# Designing a minibinder against GemA

The site on GemA, a protein from Betaproteobacteria, poses a problem of mixed chemistry. Its helices and loops are rich in arginine and lysine, with hydrophobic side chains scattered among them. A binder has to accommodate the positive charge while covering the nonpolar surface.

Target sequence: MAFLPADQLKRRIVAIRTRRHQAADVLDDVAYRTLLQRTAGVTSSTAIRTLAQAEKVLAEFDRRGIGKTAKATKGRAGGRPHNLSRVDMLQKIEALLADMELPWAYADSIARRQTKQAGGIERLAWVPDDDLVGVIAALHRQKLKRINESLAALKVELGRRSLNMEWARCQAEDMGRLDSPWPWLECLQTQRLLLARLAA

Starting binder, 88 residues: MKFPGFPTGIETENLELEFSEIEGNLFLVLFKDDNAKVIGHIDLEEIEDKEELLEEILIHMYDYIDENPEDEEDMEELMDKLIEAMNQ

Predicted structure:
Amino acid sequence: MAFLPADQLKRRIVAIRTRRHQAADVLDDVAYRTLLQRTAGVTSSTAIRTLAQAEKVLAEFDRRGIGKTAKATKGRAGGRPHNLSRVDMLQKIEALLADMELPWAYADSIARRQTKQAGGIERLAWVPDDDLVGVIAALHRQKLKRINESLAALKVELGRRSLNMEWARCQAEDMGRLDSPWPWLECLQTQRLLLARLAA
Amino acid sequence: MKFPGFPTGIETENLELEFSEIEGNLFLVLFKDDNAKVIGHIDLEEIEDKEELLEEILIHMYDYIDENPEDEEDMEELMDKLIEAMNQ
Repeated sequence: MAFLPADQLKRRIVAIRTRRHQAADVLDDVAYRTLLQRTAGVTSSTAIRTLAQAEKVLAEFDRRGIGKTAKATKGRAGGRPHNLSRVDMLQKIEALLADMELPWAYADSIARRQTKQAGGIERLAWVPDDDLVGVIAALHRQKLKRINESLAALKVELGRRSLNMEWARCQAEDMGRLDSPWPWLECLQTQRLLLARLAA
Repeated sequence: MKFPGFPTGIETENLELEFSEIEGNLFLVLFKDDNAKVIGHIDLEEIEDKEELLEEILIHMYDYIDENPEDEEDMEELMDKLIEAMNQ
């Protein structure tokens, strides 16, 4: 087993950046950049080019007690996703559409736009697996927009009744929907039920 | 999500990084100009704690910078915001 030198360097640079932030209360930006200059001759961790430079910085962090010392890692676990089938991706798409009360045609239109360079694939059933992840991401983004709008509306209606979000959480729990099918703050179906309860 | 309190996304003025979990795989989805691009994925079954998860995410972000150096400043800002969010 051999790790590429660039991969080993990146793990060191990541450790430097992480430990710097863990110690932000005692190591301000000026002090940090001075330390980098003295140890590695650079003003930014992204300018570190060699393992020797990175190791000098980490040794100085260790000597001064800056941040948490990382345990040895196995290196980068590369590869393709495991246990992710096309069926799983289509089920995720179905769940997202269901929560938003949108038809499959909505997802088809996203797929057509994303495959425009290939002539615009009209049906999800014809979309290559790699493009399905992009469709899932677009649907998730749309759901987040709708969740934000729904939560804003919920807060307005609660405020008009001198109620708060803790009351809403209790209502979701009473409905058996605190975490099902999604956490209530991320579930449009649950939020629609809460808004309907407030309107009654 | 296996790690409660983990952020769902981090954004700057020009870039947004969103995390999408599908069947135990965490996908790193970068939004640039309203176009989604998957820049990496992480098998959450292979991750033991939030510190390890953060390390693997940051490595994928550096890999993105190698291939897209024009986005380096924005990606570094995302990295810093993510690290700070994970330290809370």

The structures and binding outcomes here are all computed; none comes from an experiment. Each mutant is made from, and compared with, the best design so far, called the template. Mutations are always in the binder.

## Asp43Asn + Glu76Arg

Asp43, in strand 4, only grazes the target's His82. Glu76, in helix 2, forms a salt bridge with target Arg17, and both packs against and hydrogen-bonds to target Thr46.

Predicted binding is reduced, and the starting design remains the template. The mutant has no reliable pose from which to read contacts. Replacing a salt-bridge partner with a like charge is a plausible cause, although the two mutations are not separated.

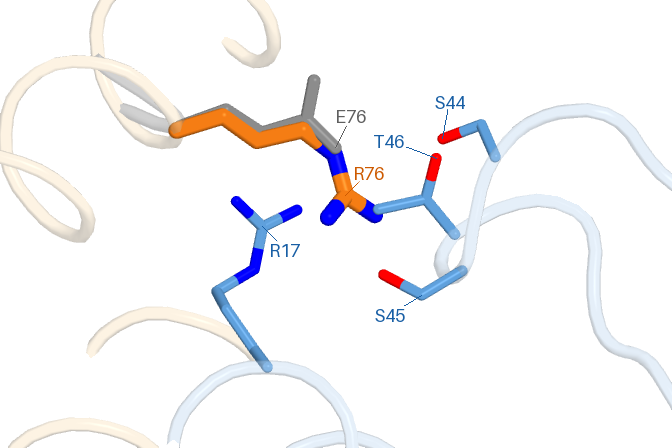
Glu76Arg laid onto the earlier pose beside target Arg17, Ser44, Ser45 and Thr46, with the old side chain in gray, the new one in orange and target residues in blue. Only one of the repeated predictions is pictured each time, with dashes for its possible hydrogen bonds; the text counts only contacts that most of the models share.

## Glu55Asp + Glu76Arg

Glu55, in helix 1, pairs with the target's Arg11 and packs against its Val14. Glu76 again starts out on target Arg17 and Thr46.

This pair also reduces predicted binding and is dropped. No dependable pose emerges. Arg76 is common to both mutants, which casts suspicion on the charge reversal, but the shorter acid at 55 may contribute.

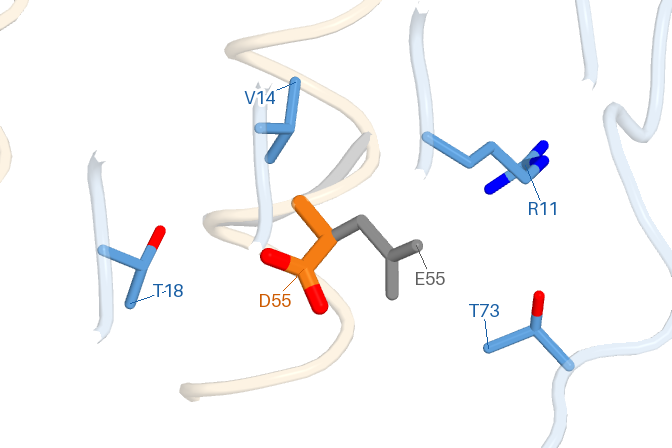
Glu55Asp laid onto the earlier pose, with target Arg11, Val14, Thr18 and Thr73.

## Glu72Lys

Glu72, in helix 2, hydrogen-bonds to the target's Thr46.

With lysine here, predicted binding is reduced, so Glu72 stays. The mutant cannot be placed with confidence. Lysine cannot accept a hydrogen bond as a carboxylate does, and its charge is probably unwelcome near a basic surface.

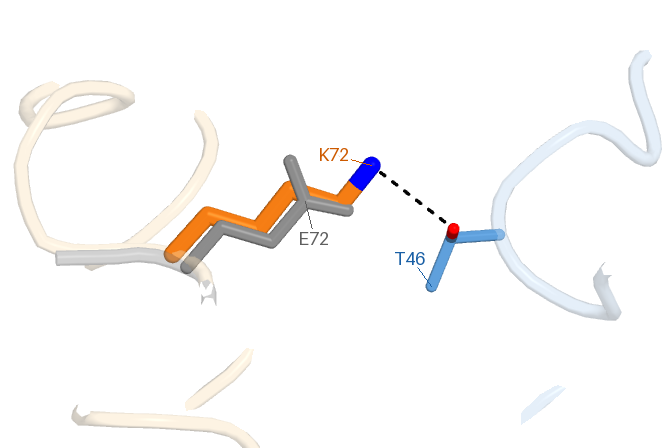
Glu72Lys with target Thr46.

## Phe6Glu

Phe6 sits in the N-terminal loop and has no lasting contact with the target.

Predicted binding is improved, and this mutant becomes the template. Glu6 has no lasting contact either, though the backbone of binder Ala36 gains a hydrogen bond to target Gln114. Direct contacts at position 6 do not explain the gain; extra negative charge may simply suit a basic target.

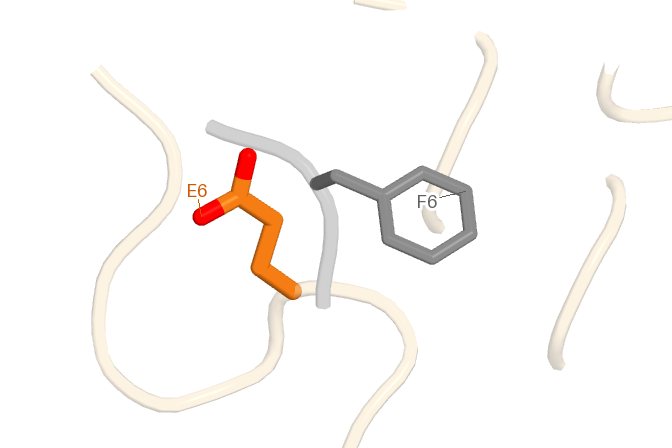
Phe6Glu, with the previous binder laid onto the new pose and no target residue near enough to draw.

## Glu46Lys

Glu46 lies in the loop before helix 1, without a persistent target contact.

The swap leaves predicted binding essentially unchanged and is not kept. Lys46 just brushes the target's Arg76 and Gly79. A charge reversal appears tolerable at this lightly engaged position.

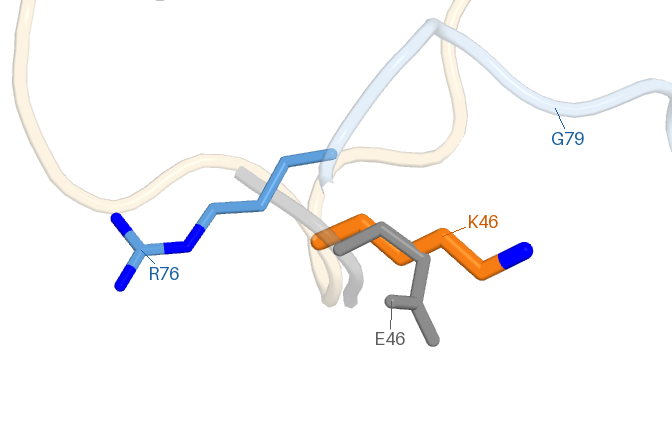
Glu46Lys with target Arg76 and Gly79.

## Glu55Val

In the current template, Glu55 forms a salt bridge with target Arg11, packs against target Val14 and Thr73, and hydrogen-bonds to that threonine.

Valine improves predicted binding and is carried forward. The binder shifts on the target, and Val55 retains only the packing on Val14. The salt bridge thus seems dispensable, and the gain may come from nonpolar contact or from the altered pose.

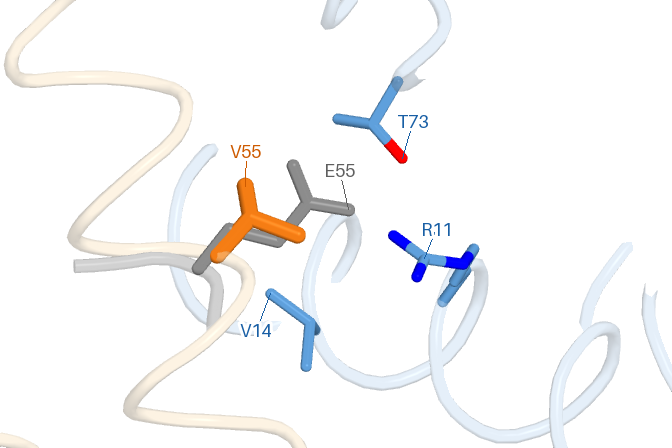
Glu55Val with target Arg11, Val14 and Thr73.

## Glu6Leu

Glu6, in the N-terminal loop, still has no regular partner on the target.

Predicted binding is reduced, and the template keeps glutamate. The pose moves, but Leu6 finds no partner either. Contacts offer no explanation, although the acid has now outperformed both leucine and phenylalanine, consistent with a preference for charge over hydrophobicity here.

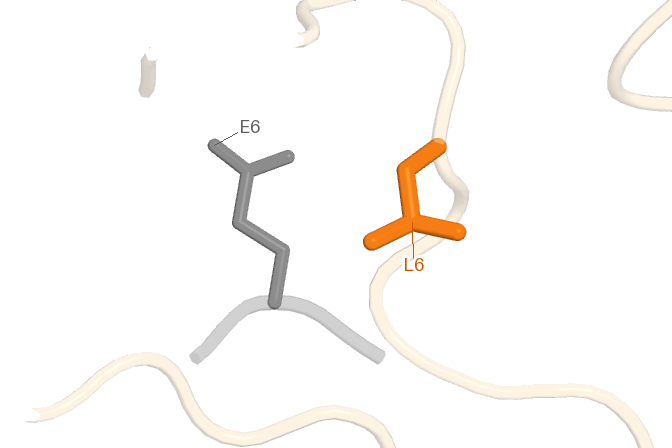
Glu6Leu, with the previous binder laid onto the new pose and no target residue within drawing range.

## Glu51Met

Glu51, in helix 1, makes only glancing contact with the target's Ala70 and Lys71.

Predicted binding is sharply reduced, so the mutation is discarded. No trustworthy pose remains. Such faint contacts do not account for so large a loss. Glu51 pairs with target Lys68 in the starting design, so its charge may matter near this lysine-rich stretch.

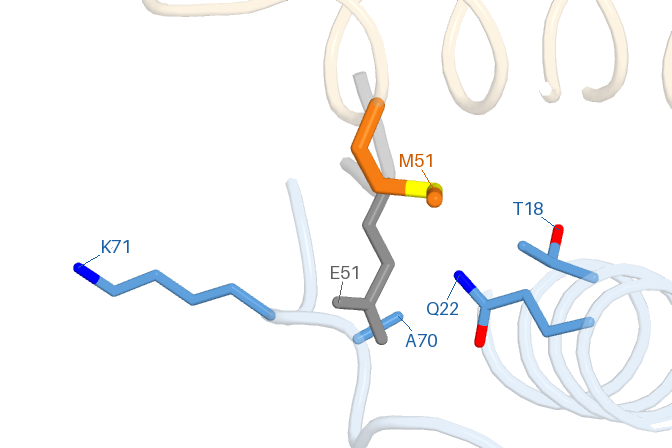
Glu51Met with target Thr18, Gln22, Ala70 and Lys71.

## Glu18Val + Ile59Leu + Tyr62Leu

Glu18, in strand 2, has no stable target contact. In helix 1, Ile59 packs against target Arg11, while Tyr62 covers target Lys10, Ile13, Val14 and Thr46 and hydrogen-bonds to target Arg17.

Together they improve predicted binding, and all three enter the template. In a shifted pose, Val18 rests on target Arg141, Leu59 reaches target Lys10, Arg11, Val14 and Arg76, and Leu62 keeps only Lys10 and Ile13. Binder Glu6 and Glu16 gain packing on target Glu186 and Arg141, respectively. Aliphatic groups can lie along the hydrocarbon stems of lysine and arginine, which may explain the gain, but no single mutation can be credited.

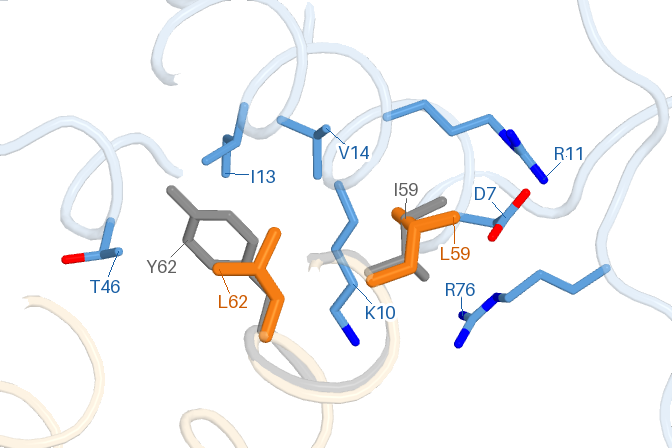
Tyr62Leu and Ile59Leu with target Lys10, Arg11, Ile13, Val14, Thr46 and Arg76.

## Gly9Ser + Asp33Gly

Neither Gly9, in strand 1, nor Asp33, in the loop after strand 3, contacts the target consistently.

Predicted binding is improved, and both mutations are retained. Ser9 skims target Leu144, and the backbone of Gly33 hydrogen-bonds to target Arg141. Binder Asp34 loses its salt bridge to that arginine, and binder Glu6 its packing on target Glu186. Glycine's flexibility may let the loop present its backbone, though the serine could also be responsible.

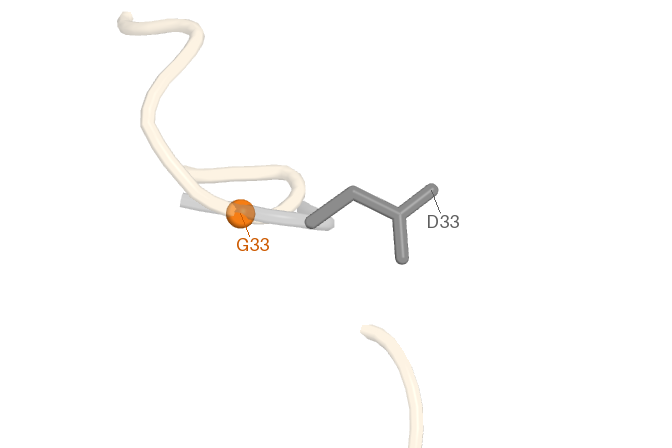
Asp33Gly, with no target residue close enough to appear.

## Val55Gln + Glu67Lys + Ile83Leu

In helix 1, Val55 packs against target Val14 and Glu67 has no enduring contact. Ile83, in helix 2, lies against target Arg17, Thr18 and His21.

The result is about the same predicted binding, and the template stands. Gln55 still touches Val14, Lys67 stays unengaged, and Leu83 keeps the isoleucine's partners while adding a backbone hydrogen bond to His21. Preserved packing may explain the tie. Unless opposing effects cancel, position 55 does not strictly need a hydrophobic residue.

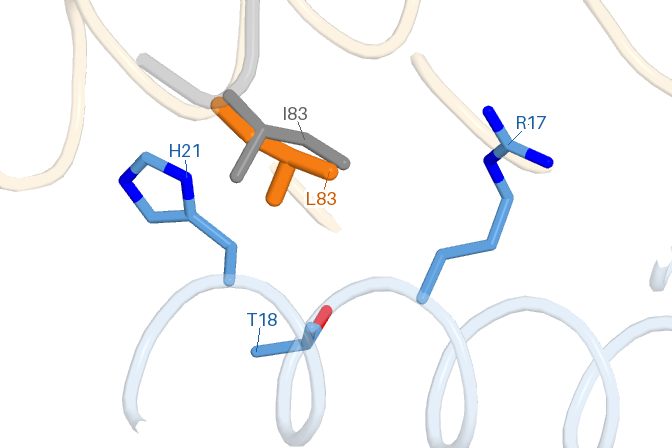
Ile83Leu with target Arg17, Thr18 and His21.

## Glu6Phe + Val38Tyr + Glu51Lys

Glu6 now forms a salt bridge with target Lys143. Val38, in strand 4, packs against target Val133, and Glu51 lightly touches target Ala70 and Lys71.

A large reduction in predicted binding follows, and none of the three is kept. Phe6 and Lys51 have no steady partners, and Tyr38 hardly meets Val133. Binder Asn25 loses its hydrogen bond to the backbone of target His82, while the backbone of binder Phe19 gains one to target His140. The loss fits the earlier preferences for glutamate at 6 and 51, so it cannot be pinned on the bulkier tyrosine.

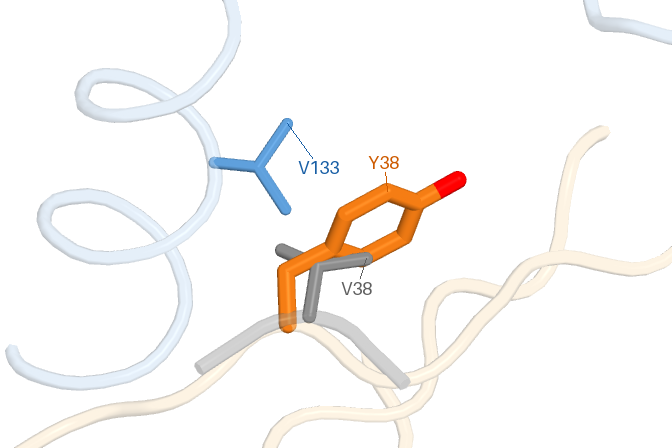
Val38Tyr with target Val133.

## Ile83Leu

Ile83 sits against the target's Arg17, Thr18 and His21, and this time is changed alone.

Predicted binding is effectively unchanged, so the template keeps isoleucine. Leu83 packs against Arg17 and His21 but not Thr18. The two isomers appear to fill this spot about equally well.

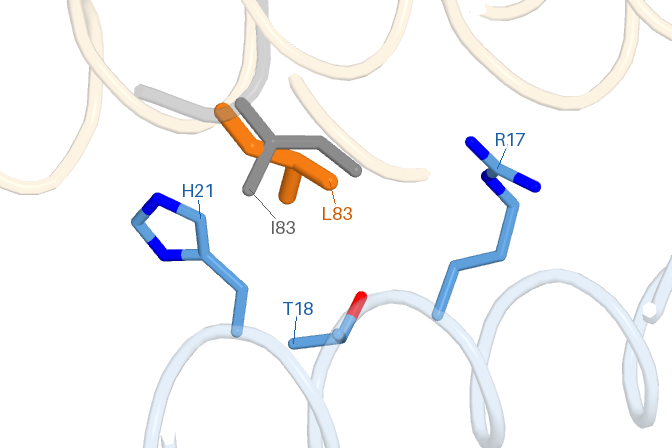
Ile83Leu as a single mutation, with target Arg17, Thr18 and His21.

## Glu46Lys

In the present template, loop residue Glu46 makes marginal contact with target Lys74.

Once again predicted binding is about unchanged, and the lysine is left out. Lys46 has no lasting contact, supporting the view that this position contributes little.

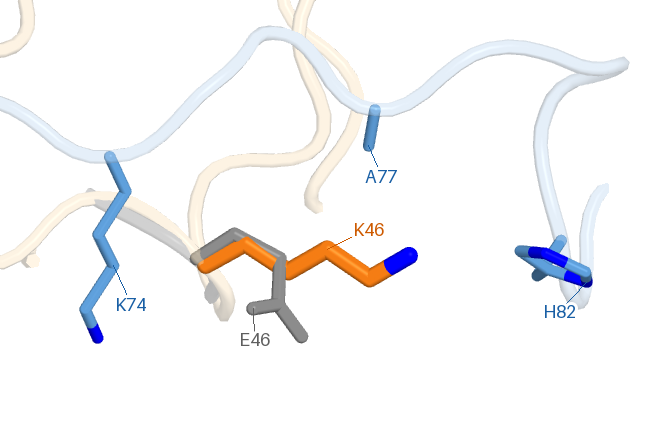
Glu46Lys with target Lys74, Ala77 and His82.

## Thr8Tyr + Glu16Met + Ile83Leu

Thr8, in strand 1, scarcely reaches target Leu144. Glu16, in strand 2, packs against target Arg141 and forms a salt bridge with it. Ile83 contacts target Arg17, Thr18 and His21.

This combination improves predicted binding and becomes the template. Tyr8 packs against target Trp182 and Pro183, Met16 lies along Arg141 without the salt bridge, and Leu83 keeps the isoleucine's partners. Binder Phe3 and Leu26 also gain contact with target Pro181 and Trp182, respectively. Since Ile83Leu alone makes little difference, the gain probably comes from Tyr8, Met16 or both. Aromatic rings generally pack well on proline and tryptophan.

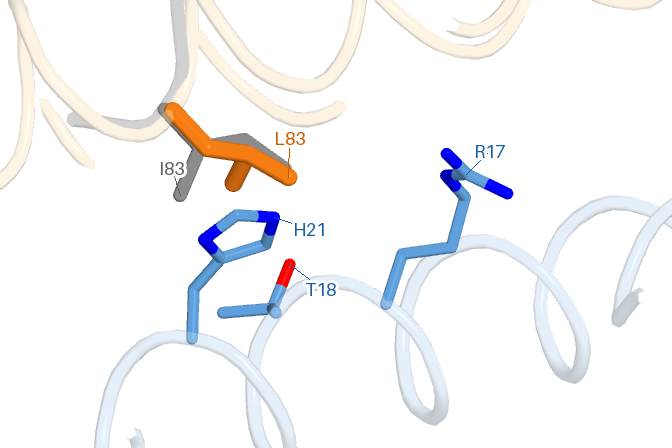
Ile83Leu in the triple mutant, with target Arg17, Thr18 and His21.

## Asn87Leu

Asn87, at the end of helix 2, is barely in touch with target His21.

Leucine gives improved predicted binding and joins the template. It packs against His21, although binder Asn25 loses its hydrogen bond to the backbone of target His82. Leucine likely covers the histidine ring better than a short amide, and it is also more favorable in a helix.

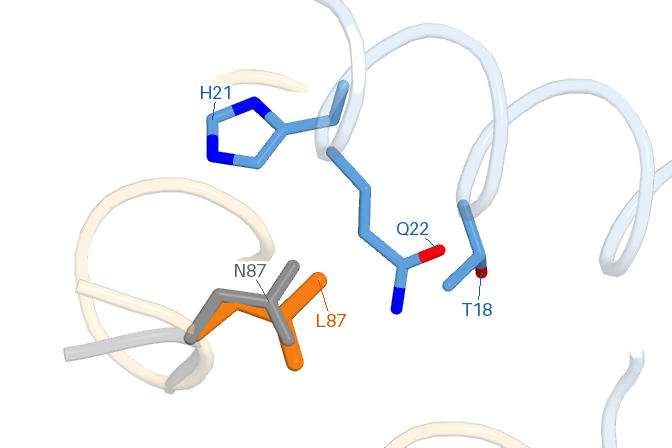
Asn87Leu with target Thr18, His21 and Gln22.

## Val18Ala

Val18, in strand 2, packs against the target's Ala137 and Arg141.

Predicted binding is greatly reduced, and valine stays. Ala18 holds no steady contact. Binder Pro4, His41 and Glu56 lose their packing on target Pro181, Arg80 and Arg76, respectively, while binder Glu6 gains contact with target Gln189. Alanine is probably too small to fill the gap and less suited to a strand, which may loosen the wider interface.

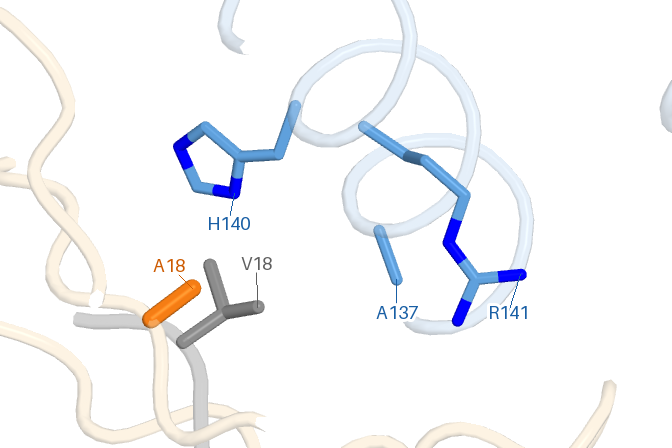
Val18Ala with target Ala137, His140 and Arg141.

## The final design

The best design is the template produced by Asn87Leu. It carries Phe6Glu + Thr8Tyr + Gly9Ser + Glu16Met + Glu18Val + Asp33Gly + Glu55Val + Ile59Leu + Tyr62Leu + Ile83Leu + Asn87Leu. Its predicted binding is far better than that of the starting design, and its interface is modelled with confidence.

Final sequence: MKFPGEPYSIETENLMLVFSEIEGNLFLVLFKGDNAKVIGHIDLEEIEDKEELLVEILLHMLDYIDENPEDEEDMEELMDKLLEAMLQ

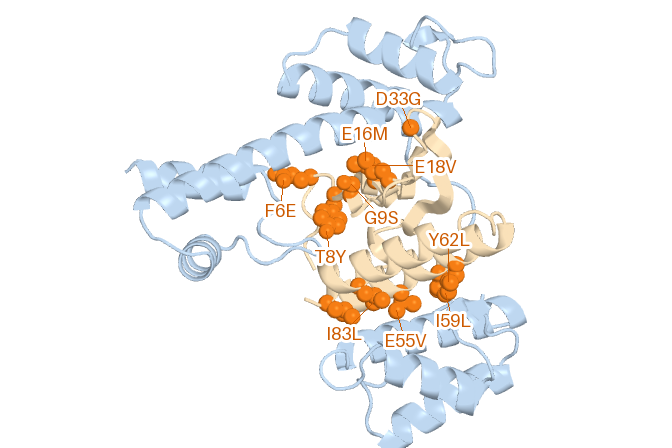
The whole final complex, with the target in pale blue, the binder in pale orange and side chains that differ from the start as orange spheres.

## What GemA wants from a binder

On the binder's sheet, the predictions favor nonpolar side chains. Val18, the best-supported case, joins Met16, Val29 and Phe31 over the target's Ala137 and Arg141 patch, while Ile22, Phe27 and Val38 surround target Val133. Binder Phe3, Tyr8 and Leu26 cover the target loop around Trp182, though their individual contributions are untested.

On the binder's helices, the predictions favor aliphatic residues flanked by acids. Val55, Leu59 and Leu62 cover the target's Lys10 to Val14 stretch, and Leu87 meets target His21 alongside leucine or isoleucine at 83. Binder Glu56, Asp63, Asp66 and Asp80 pair with the target's basic residues, and Glu72 and Glu76 hydrogen-bond to target Thr46. Glutamate is also preferred at binder positions 6 and 51, even where its direct contacts are sparse.

The predictions argue against shrinking Val18, putting hydrophobic residues at 6, replacing Glu51, and placing positive charge at 72 or, less certainly, 76. Not every acid is needed: position 46 tolerates lysine, and the salt bridges from 16 and 55 are given up in mutants with improved predicted binding.